The binder covered a patch of β-strands and adjoining loops on a thioesterase from Microbacteriaceae, where exposed hydrophobic side chains lay among charged ones. All structures and outcomes described here were computed, and none was tested experimentally.

Target sequence: MNSSRRPFATRWNDNDVFGHLNNTVYYTAMDTTITSWLITNGHFDIETSETLAFCVSSSCRFIEPASFPDTLEVVLRAGKVGTTSIVWALDLFRTSDGLQVAAGEFVHVFVGRDTKRPVPIPATLREAVEAELVG

Starting nanobody (VHH): EVQLVESGGGLVQAGGSLRLSCAASGRITSDYSMGWFRQAPGKERTFVARIYLRFGITYYADSVKGRFTISRDNAKNTVYLQMNSLKPEDTAIYYCAARDPSRGYRSKYYWGQGTQVTVSS

In silico complex, binder last:
Amino acid sequence: MNSSRRPFATRWNDNDVFGHLNNTVYYTAMDTTITSWLITNGHFDIETSETLAFCVSSSCRFIEPASFPDTLEVVLRAGKVGTTSIVWALDLFRTSDGLQVAAGEFVHVFVGRDTKRPVPIPATLREAVEAELVG
Amino acid sequence: EVQLVESGGGLVQAGGSLRLSCAASGRITSDYSMGWFRQAPGKERTFVARIYLRFGITYYADSVKGRFTISRDNAKNTVYLQMNSLKPEDTAIYYCAARDPSRGYRSKYYWGQGTQVTVSS
Repeated sequence: MNSSRRPFATRWNDNDVFGHLNNTVYYTAMDTTITSWLITNGHFDIETSETLAFCVSSSCRFIEPASFPDTLEVVLRAGKVGTTSIVWALDLFRTSDGLQVAAGEFVHVFVGRDTKRPVPIPATLREAVEAELVG
Repeated sequence: EVQLVESGGGLVQAGGSLRLSCAASGRITSDYSMGWFRQAPGKERTFVARIYLRFGITYYADSVKGRFTISRDNAKNTVYLQMNSLKPEDTAIYYCAARDPSRGYRSKYYWGQGTQVTVSS
């Protein structure tokens, strides 16, 4: 299994008035998982990186409700790895019984910091994604 | 429609091992999860283990982590539960279950008829 797995602890105020996670919490969990993987693996530094990843689309299918105090696990994989873009695939599970609660997709386009025009994915990032996240 | 048939239950001494099998018939796609639940006398049915067929990702109830292993034969619609270091409190009817999470709130469990596991002191 080529993937990255990150725990996500839900919070008291993540629940909406109906007692379930607000749908925006799932996007936060997914976005944080992608960004954490990039930073932790040395592929992005907020102040110095010459190539930036911009999210150009994201989507989420909500499968089962979850609520505080559930713990989730966010599983990161890569789908299509293009020349200037990556399609990230994310699956979210409630850890107490393993029920899948959501499935999502983020599309990043890589751009030059100064130009904001699409540029090729940095080679070291492409190699890492293909080795660690593509099944 | 999906039908599930469990096998492998029986009587075993504490500390022993058993392997349960669940053969699925009907259409099961890679979107499904399969798993095991158990029901002790007078108790509600509780989660034991689950495997997601697309990724092979597994989850376990805290009470069985480290002792039970769920697995699947990639060539067959068969799921296994290897139960090691069995304890008397593992005594229950074990049910195989299958579920298509892609259906969201409309999804339901398909259940087997159950297989008895009895762990003696």

Residues were numbered sequentially along each chain, without an antibody numbering scheme. Initially, the binder's CDR2 lay across target V75, F93 and the loop from T95 to Q100. Framework F47 touched target D97, and R99 in CDR3 formed a salt bridge with target E64. All mutations were in the binder, and each mutant was compared with the baseline, the best design up to that point.

## Mutant 1

CDR2 was changed from R to H at position 50 and from I to V at position 57. R50 had hydrogen-bonded to the backbone of target D97 and touched L99, while I57 had rested against target R5, V75 and F93. Predicted affinity decreased sharply. No reliable binding arrangement emerged, perhaps because both replacements had shorter reach.

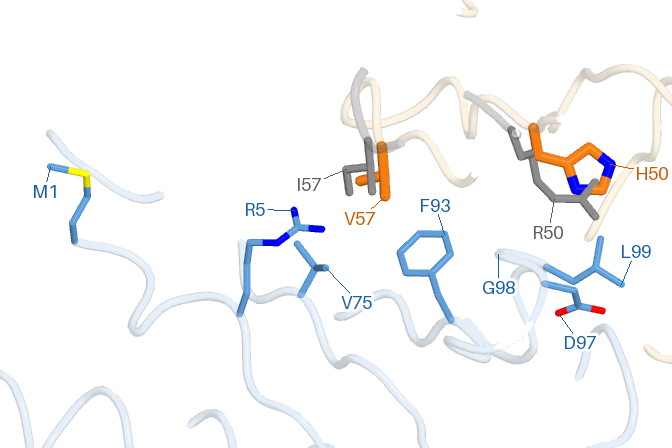
Binder R to H at position 50 and I to V at position 57 near target V75, F93 and D97, with old side chains gray, new ones orange and target residues blue. These views use one predicted model apiece and draw its polar contacts as dashes; the text follows the consensus of the predictions, so the two can differ.

## Mutant 2

The mutations were F to V at position 55 and Y to W at position 59, both in CDR2. F55 had touched target M1 and R77; Y59 had hydrogen-bonded to target E73 and lain against F93, T95 and G98. The pair was expected to hurt badly, and the binder could not be placed with confidence. Losing either the ring at 55 or the hydroxyl at 59 could have contributed.

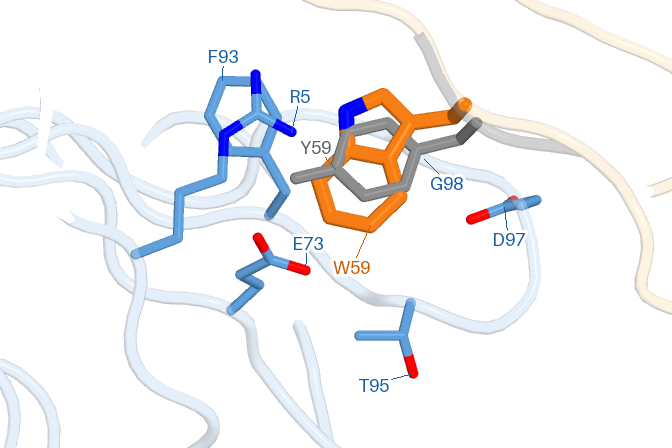
Y to W at position 59, with target E73, F93 and T95.

## Mutant 3

This mutant combined F to Y at position 55, beside target M1 and R77, with Y to F at position 109, a CDR3 site that had grazed target L99. It was predicted to stabilize the complex greatly and became the baseline. Y55 kept the same partners, F109 settled against target L99, and the backbone of binder P101 gained a hydrogen bond to target R61. Phenylalanine may have suited the leucine, and a hydroxyl the polar surroundings of R77, but their effects were not separated.

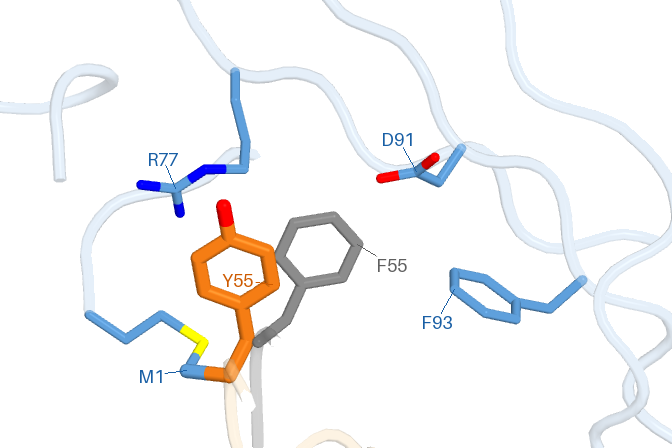
F to Y at position 55, with target M1, R77, D91 and F93.

## Mutant 4

The single mutation was Y to I at position 52 in CDR2. The tyrosine had touched target F93 and hydrogen-bonded to the backbone of G98 and Q100. Predicted affinity increased, and the mutation was kept. I52 retained only the F93 contact, but binder R54 now reached target R77, despite their like charges, and binder Y55 reached target S3. The smaller side chain probably let CDR2 settle differently, outweighing the lost hydrogen bonds.

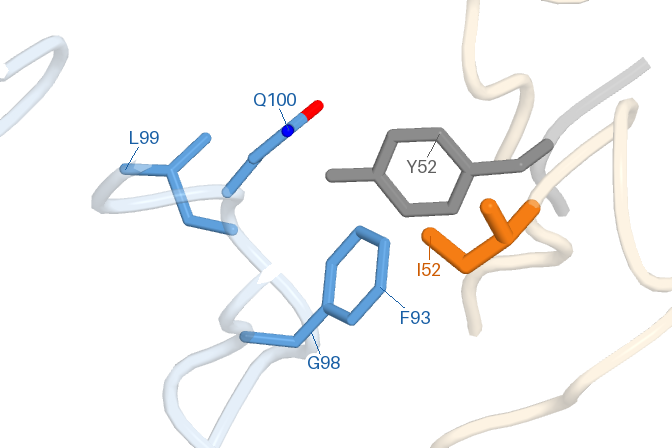
Y to I at position 52, with target F93, G98 and Q100.

## Mutant 5

R to G at position 54 accompanied Y to W at position 55. R54 had lain against target M1 and R77. In this baseline, Y55 had nestled among target M1, S3, V75 and F93 and hydrogen-bonded to R77 and D91. The combination was predicted to be very harmful. G54 only brushed M1, while W55 lost the hydrogen bonds and all steady contact with D91 and F93. Any relief of charge repulsion apparently failed to offset these losses.

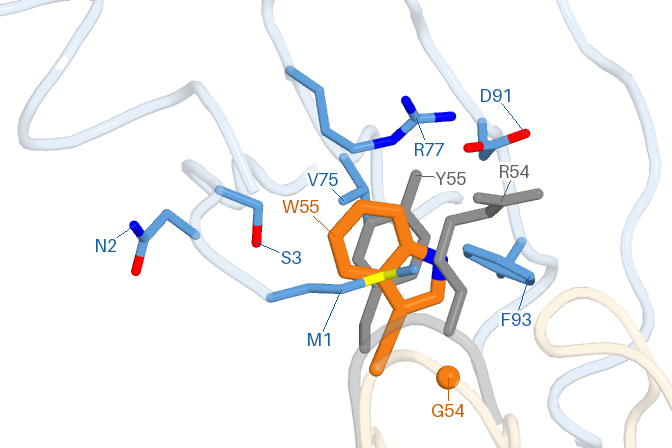
R to G at position 54 and Y to W at position 55, with target M1, R77 and D91.

## Mutant 6

Y to I at position 59 was paired with R to N at position 106 in CDR3. Y59 had engaged target E73, F93, T95 and G98, whereas R106 had only skimmed target I63 and E64. A large decrease in affinity was predicted. I59 touched just D97 and G98, and N106 had no lasting partner. Position 59 seemed the likelier cause, since isoleucine could not hydrogen-bond to E73.

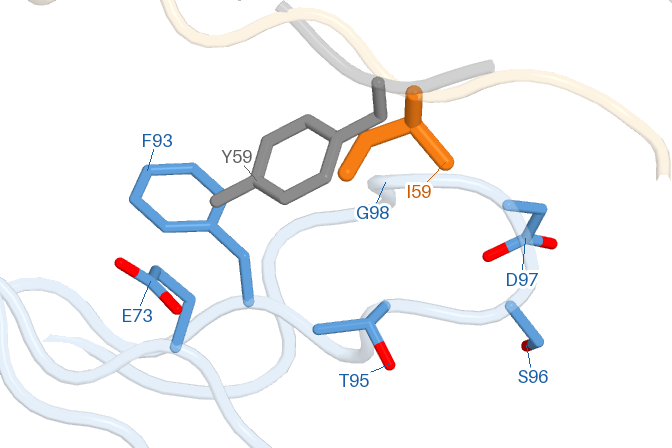
Y to I at position 59, with target E73, F93, D97 and G98.

## Mutant 7

R to H at position 50 was tested alone. The arginine had bonded to the backbone of target D97 and stretched along G98 and L99. The change was expected to hurt. H50 preserved the hydrogen bond but lost the other contacts, and binder I57 left target V75. This suggested that arginine's length mattered as well as its ability to donate hydrogen bonds.

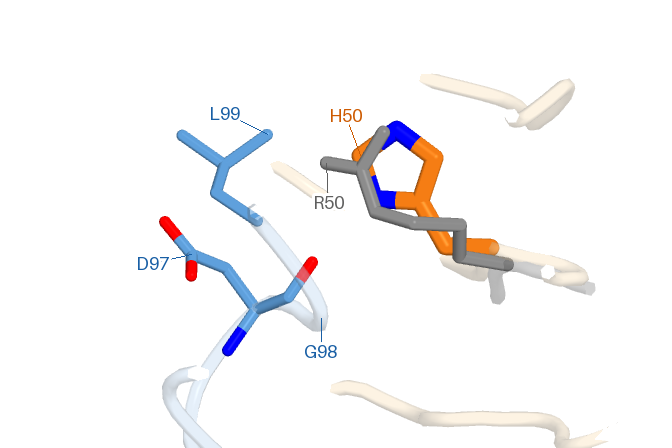
R to H at position 50, with target D97, G98 and L99.

## Mutant 8

In CDR3, G to R at position 104 replaced a residue in faint contact with target I63. Predicted affinity was essentially unchanged, and the baseline stood. R104 merely grazed target R61, F62 and I63, so the long side chain probably stayed largely in solvent.

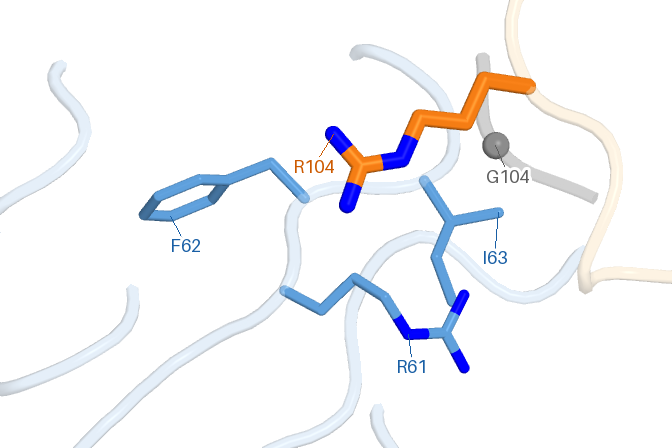
G to R at position 104, with target R61, F62 and I63.

## Mutant 9

I to R at position 57 put a charge on a residue that had touched target R5 and V75. This was predicted to destabilize the complex. R57 formed a salt bridge with target E73, but sat near the positive R5 and lost V75, while binder Y59 lost target F93. Repulsion and poorer hydrophobic packing seemingly outweighed the salt bridge.

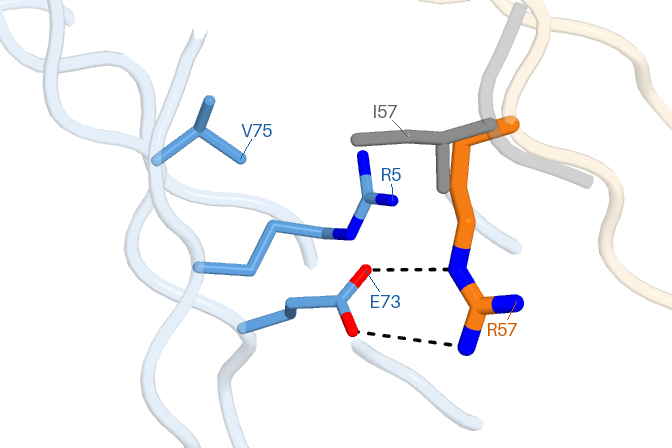
I to R at position 57, with target R5, E73 and V75.

## Mutant 10

The mutations were I to T at position 52, which had touched target F93, and Y to F at position 55, which had hydrogen-bonded to target R77 and D91. Together they were predicted to be severely harmful. The model found no dependable placement for the binder. A more polar neighbor for F93 and the missing hydroxyl were both plausible causes.

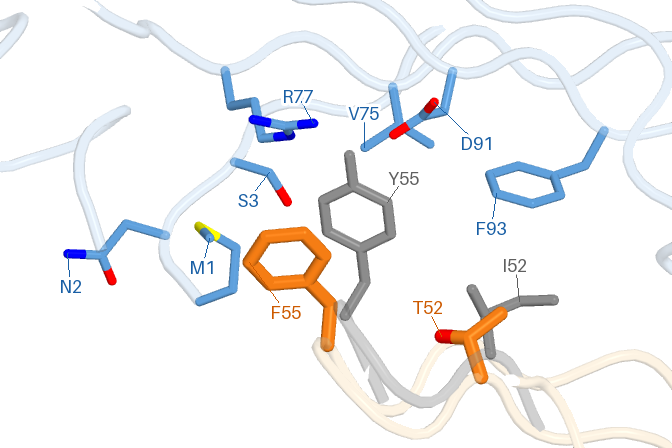
I to T at position 52 and Y to F at position 55, laid onto the baseline's pose, with target R77, D91 and F93.

## Mutant 11

CDR3 received P to N at position 101, R to G at position 106, S to A at position 107 and F to D at position 109. P101 had touched target I63 and Q100 and bonded to R61 through its backbone. R106 and S107 had lightly contacted target E64, and F109 had leaned on target L99.

The set was expected to help and was carried forward. N101 kept the R61 and Q100 contacts, A107 brushed I63 and E64, and G106 and D109 had no steady partners. The backbones of binder S102 and R103 gained hydrogen bonds to target R61. A more pliable loop may have fitted around that arginine, although no single mutation could be credited.

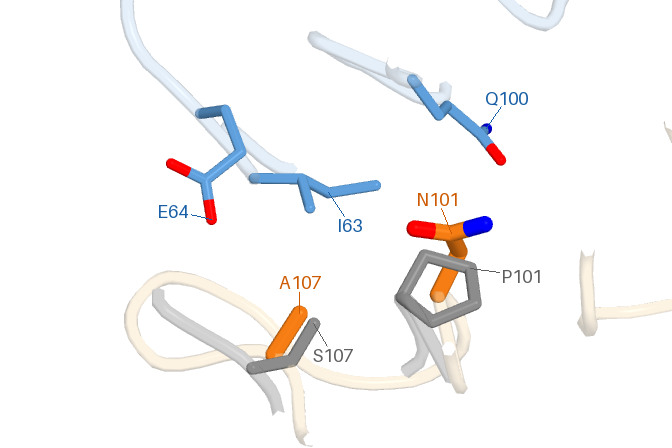
P to N at position 101 and S to A at position 107, with target I63, E64 and Q100.

## Mutant 12

Y to I at position 59 was made alone, replacing the tyrosine that had bonded to target E73 and touched F93, T95 and G98. Predicted affinity fell steeply. I59 kept F93 and G98 but lost E73 and T95, and the binder shifted, separating its R54 from target R77. Hydrophobic contact alone apparently could not replace the ring and hydroxyl.

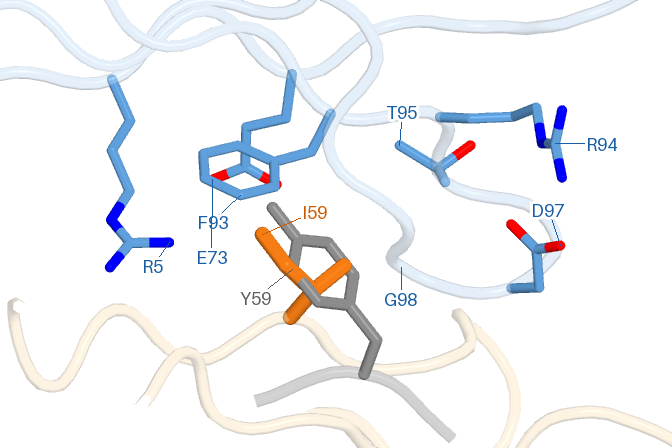
Y to I at position 59, with target E73, F93, T95 and G98.

## Mutant 13

This mutant carried Y to R at position 55, Y to H at position 59, G to Y at position 104 and Y to N at position 105. Y55 had bonded to target R77 and D91, and Y59 to target E73. G104 had skimmed target R61 to I63, and Y105 had rested on I63.

The mutant was predicted to destabilize the complex strongly. In a shifted pose, R55 formed a salt bridge with target D91, and H59 bonded to target R5 and E73. Y104 touched target F62 and I63, and N105 made a backbone hydrogen bond with I63. These gains may have been too small to replace the extensive packing of Y55, though the cause was not isolated.

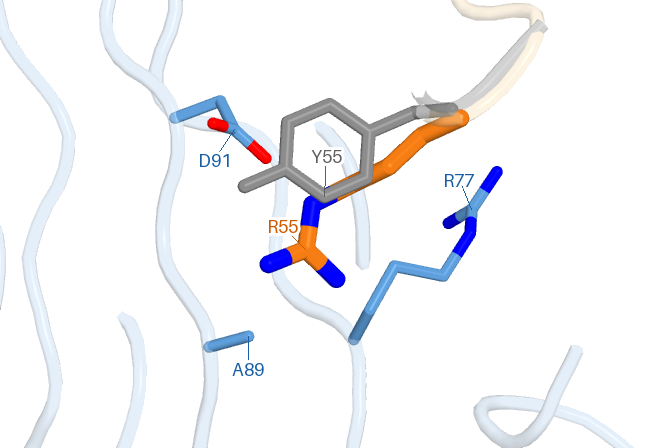
Y to R at position 55, with the old binder laid onto the new pose, near target R77, A89 and D91.

## Mutant 14

N to H at position 101 came with A to E at position 107. N101 had contacted target R61 and Q100, and A107 had brushed target I63 and E64. The pair was predicted to be harmful. H101 kept its partners and added target L99, but E107 had no steady contact, and binder R103 lost its bond to target R61. The bulkier histidine, or repulsion between E107 and target E64, may have disturbed the loop.

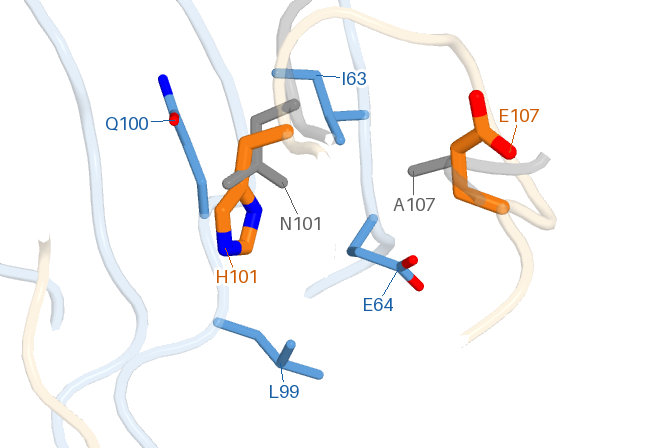
N to H at position 101 and A to E at position 107, with target I63, E64, L99 and Q100.

## Mutant 15

Y to G at position 59 was combined with R to K at position 99, S to T at position 102 and G to F at position 106. Y59 had bonded to target E73, R99 had paired with target E64, and the S102 backbone had bonded to target R61; G106 had no regular partner. These changes were expected to hurt considerably. No convincing complex was modelled. Removing Y59 was a likely contributor, given mutant 12.

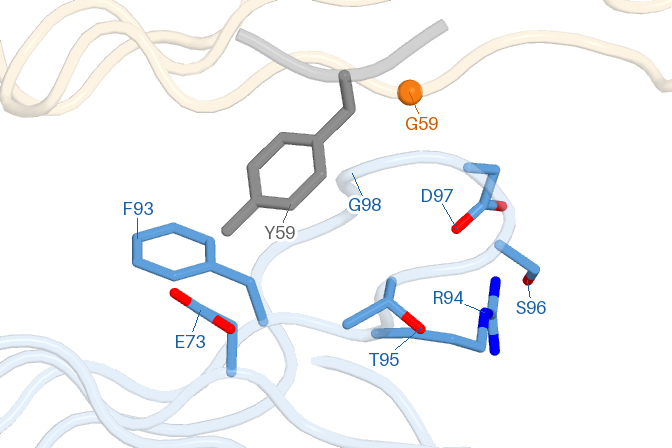
Y to G at position 59, with target E73, F93, T95 and G98.

## Mutant 16

G to A at position 104 added a methyl group where the binder had skimmed target R61, F62 and I63. It was predicted to be harmless but offered no clear gain, and was not kept. A104 grazed R61 and F62, and binder S102 lost its bond to R61. As with arginine, the side chain here seemed to contribute little.

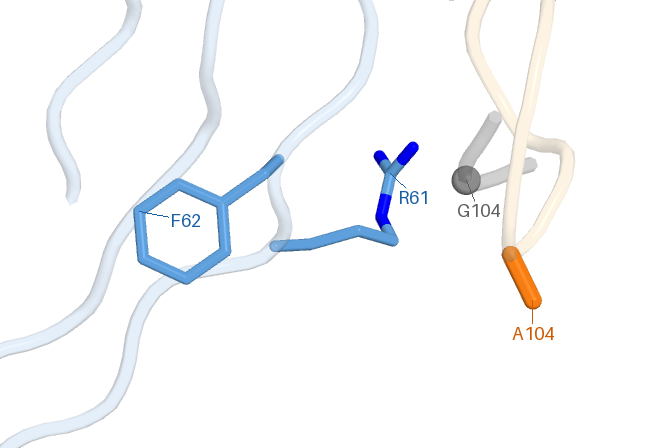
G to A at position 104, with target R61 and F62.

## Mutant 17

I to Y at position 52 restored the starting residue at a site touching target F93. Predicted affinity decreased. Y52 touched F93 without recovering its original hydrogen bonds, while binder R54 lost target R77 and binder Y55 lost target M1. This supported the inference that the smaller isoleucine allowed neighboring residues a better fit.

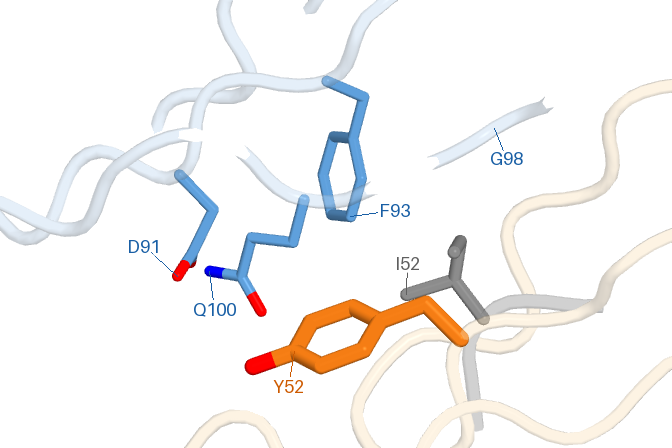
I to Y at position 52, with target D91, F93, G98 and Q100.

## Final design and target preferences

Mutant 11 was the best design overall, with a confidently modelled interface and much higher predicted affinity than the start. It differed from the start by I52, Y55, N101, G106, A107 and D109.

Final sequence: EVQLVESGGGLVQAGGSLRLSCAASGRITSDYSMGWFRQAPGKERTFVARIILRYGITYYADSVKGRFTISRDNAKNTVYLQMNSLKPEDTAIYYCAARDNSRGYGAKDYWGQGTQVTVSS

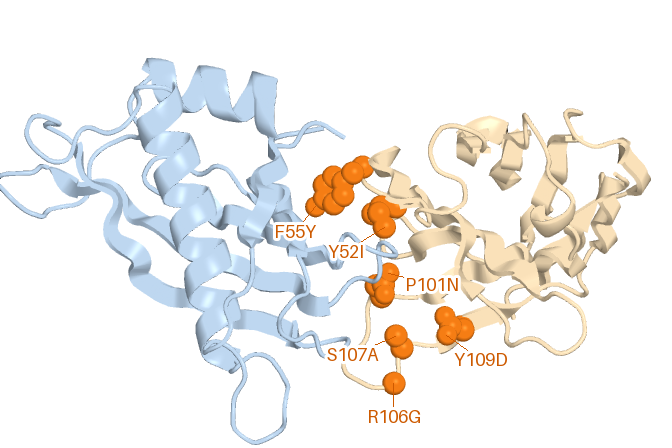
The final complex, with the target pale blue, the binder pale orange and side chains differing from the start as orange spheres.

The predictions favored an interface carried mainly by CDR2, with tyrosines at binder positions 55 and 59. Their rings covered the surface around target F93, while Y55 hydrogen-bonded to target R77 and D91, and Y59 to target E73. Every mutant replacing either tyrosine fared much worse, although only position 59 was tested alone. Isoleucine was preferred at position 52, against target F93, and at position 57, against target V75. The long R50 suited the target's D97 to L99 loop, and binder R54, though near target R77, formed a salt bridge with D91.

In CDR3, the favored design paired R99 with target E64, rested Y105 on target I63, and presented the backbone of positions 101 to 103 to target R61. Position 104 tolerated both small and large replacements. The predictions argued against histidine at position 50, tyrosine's bulk at position 52, and trading hydrophobic contact for a salt bridge, as with arginine at position 57.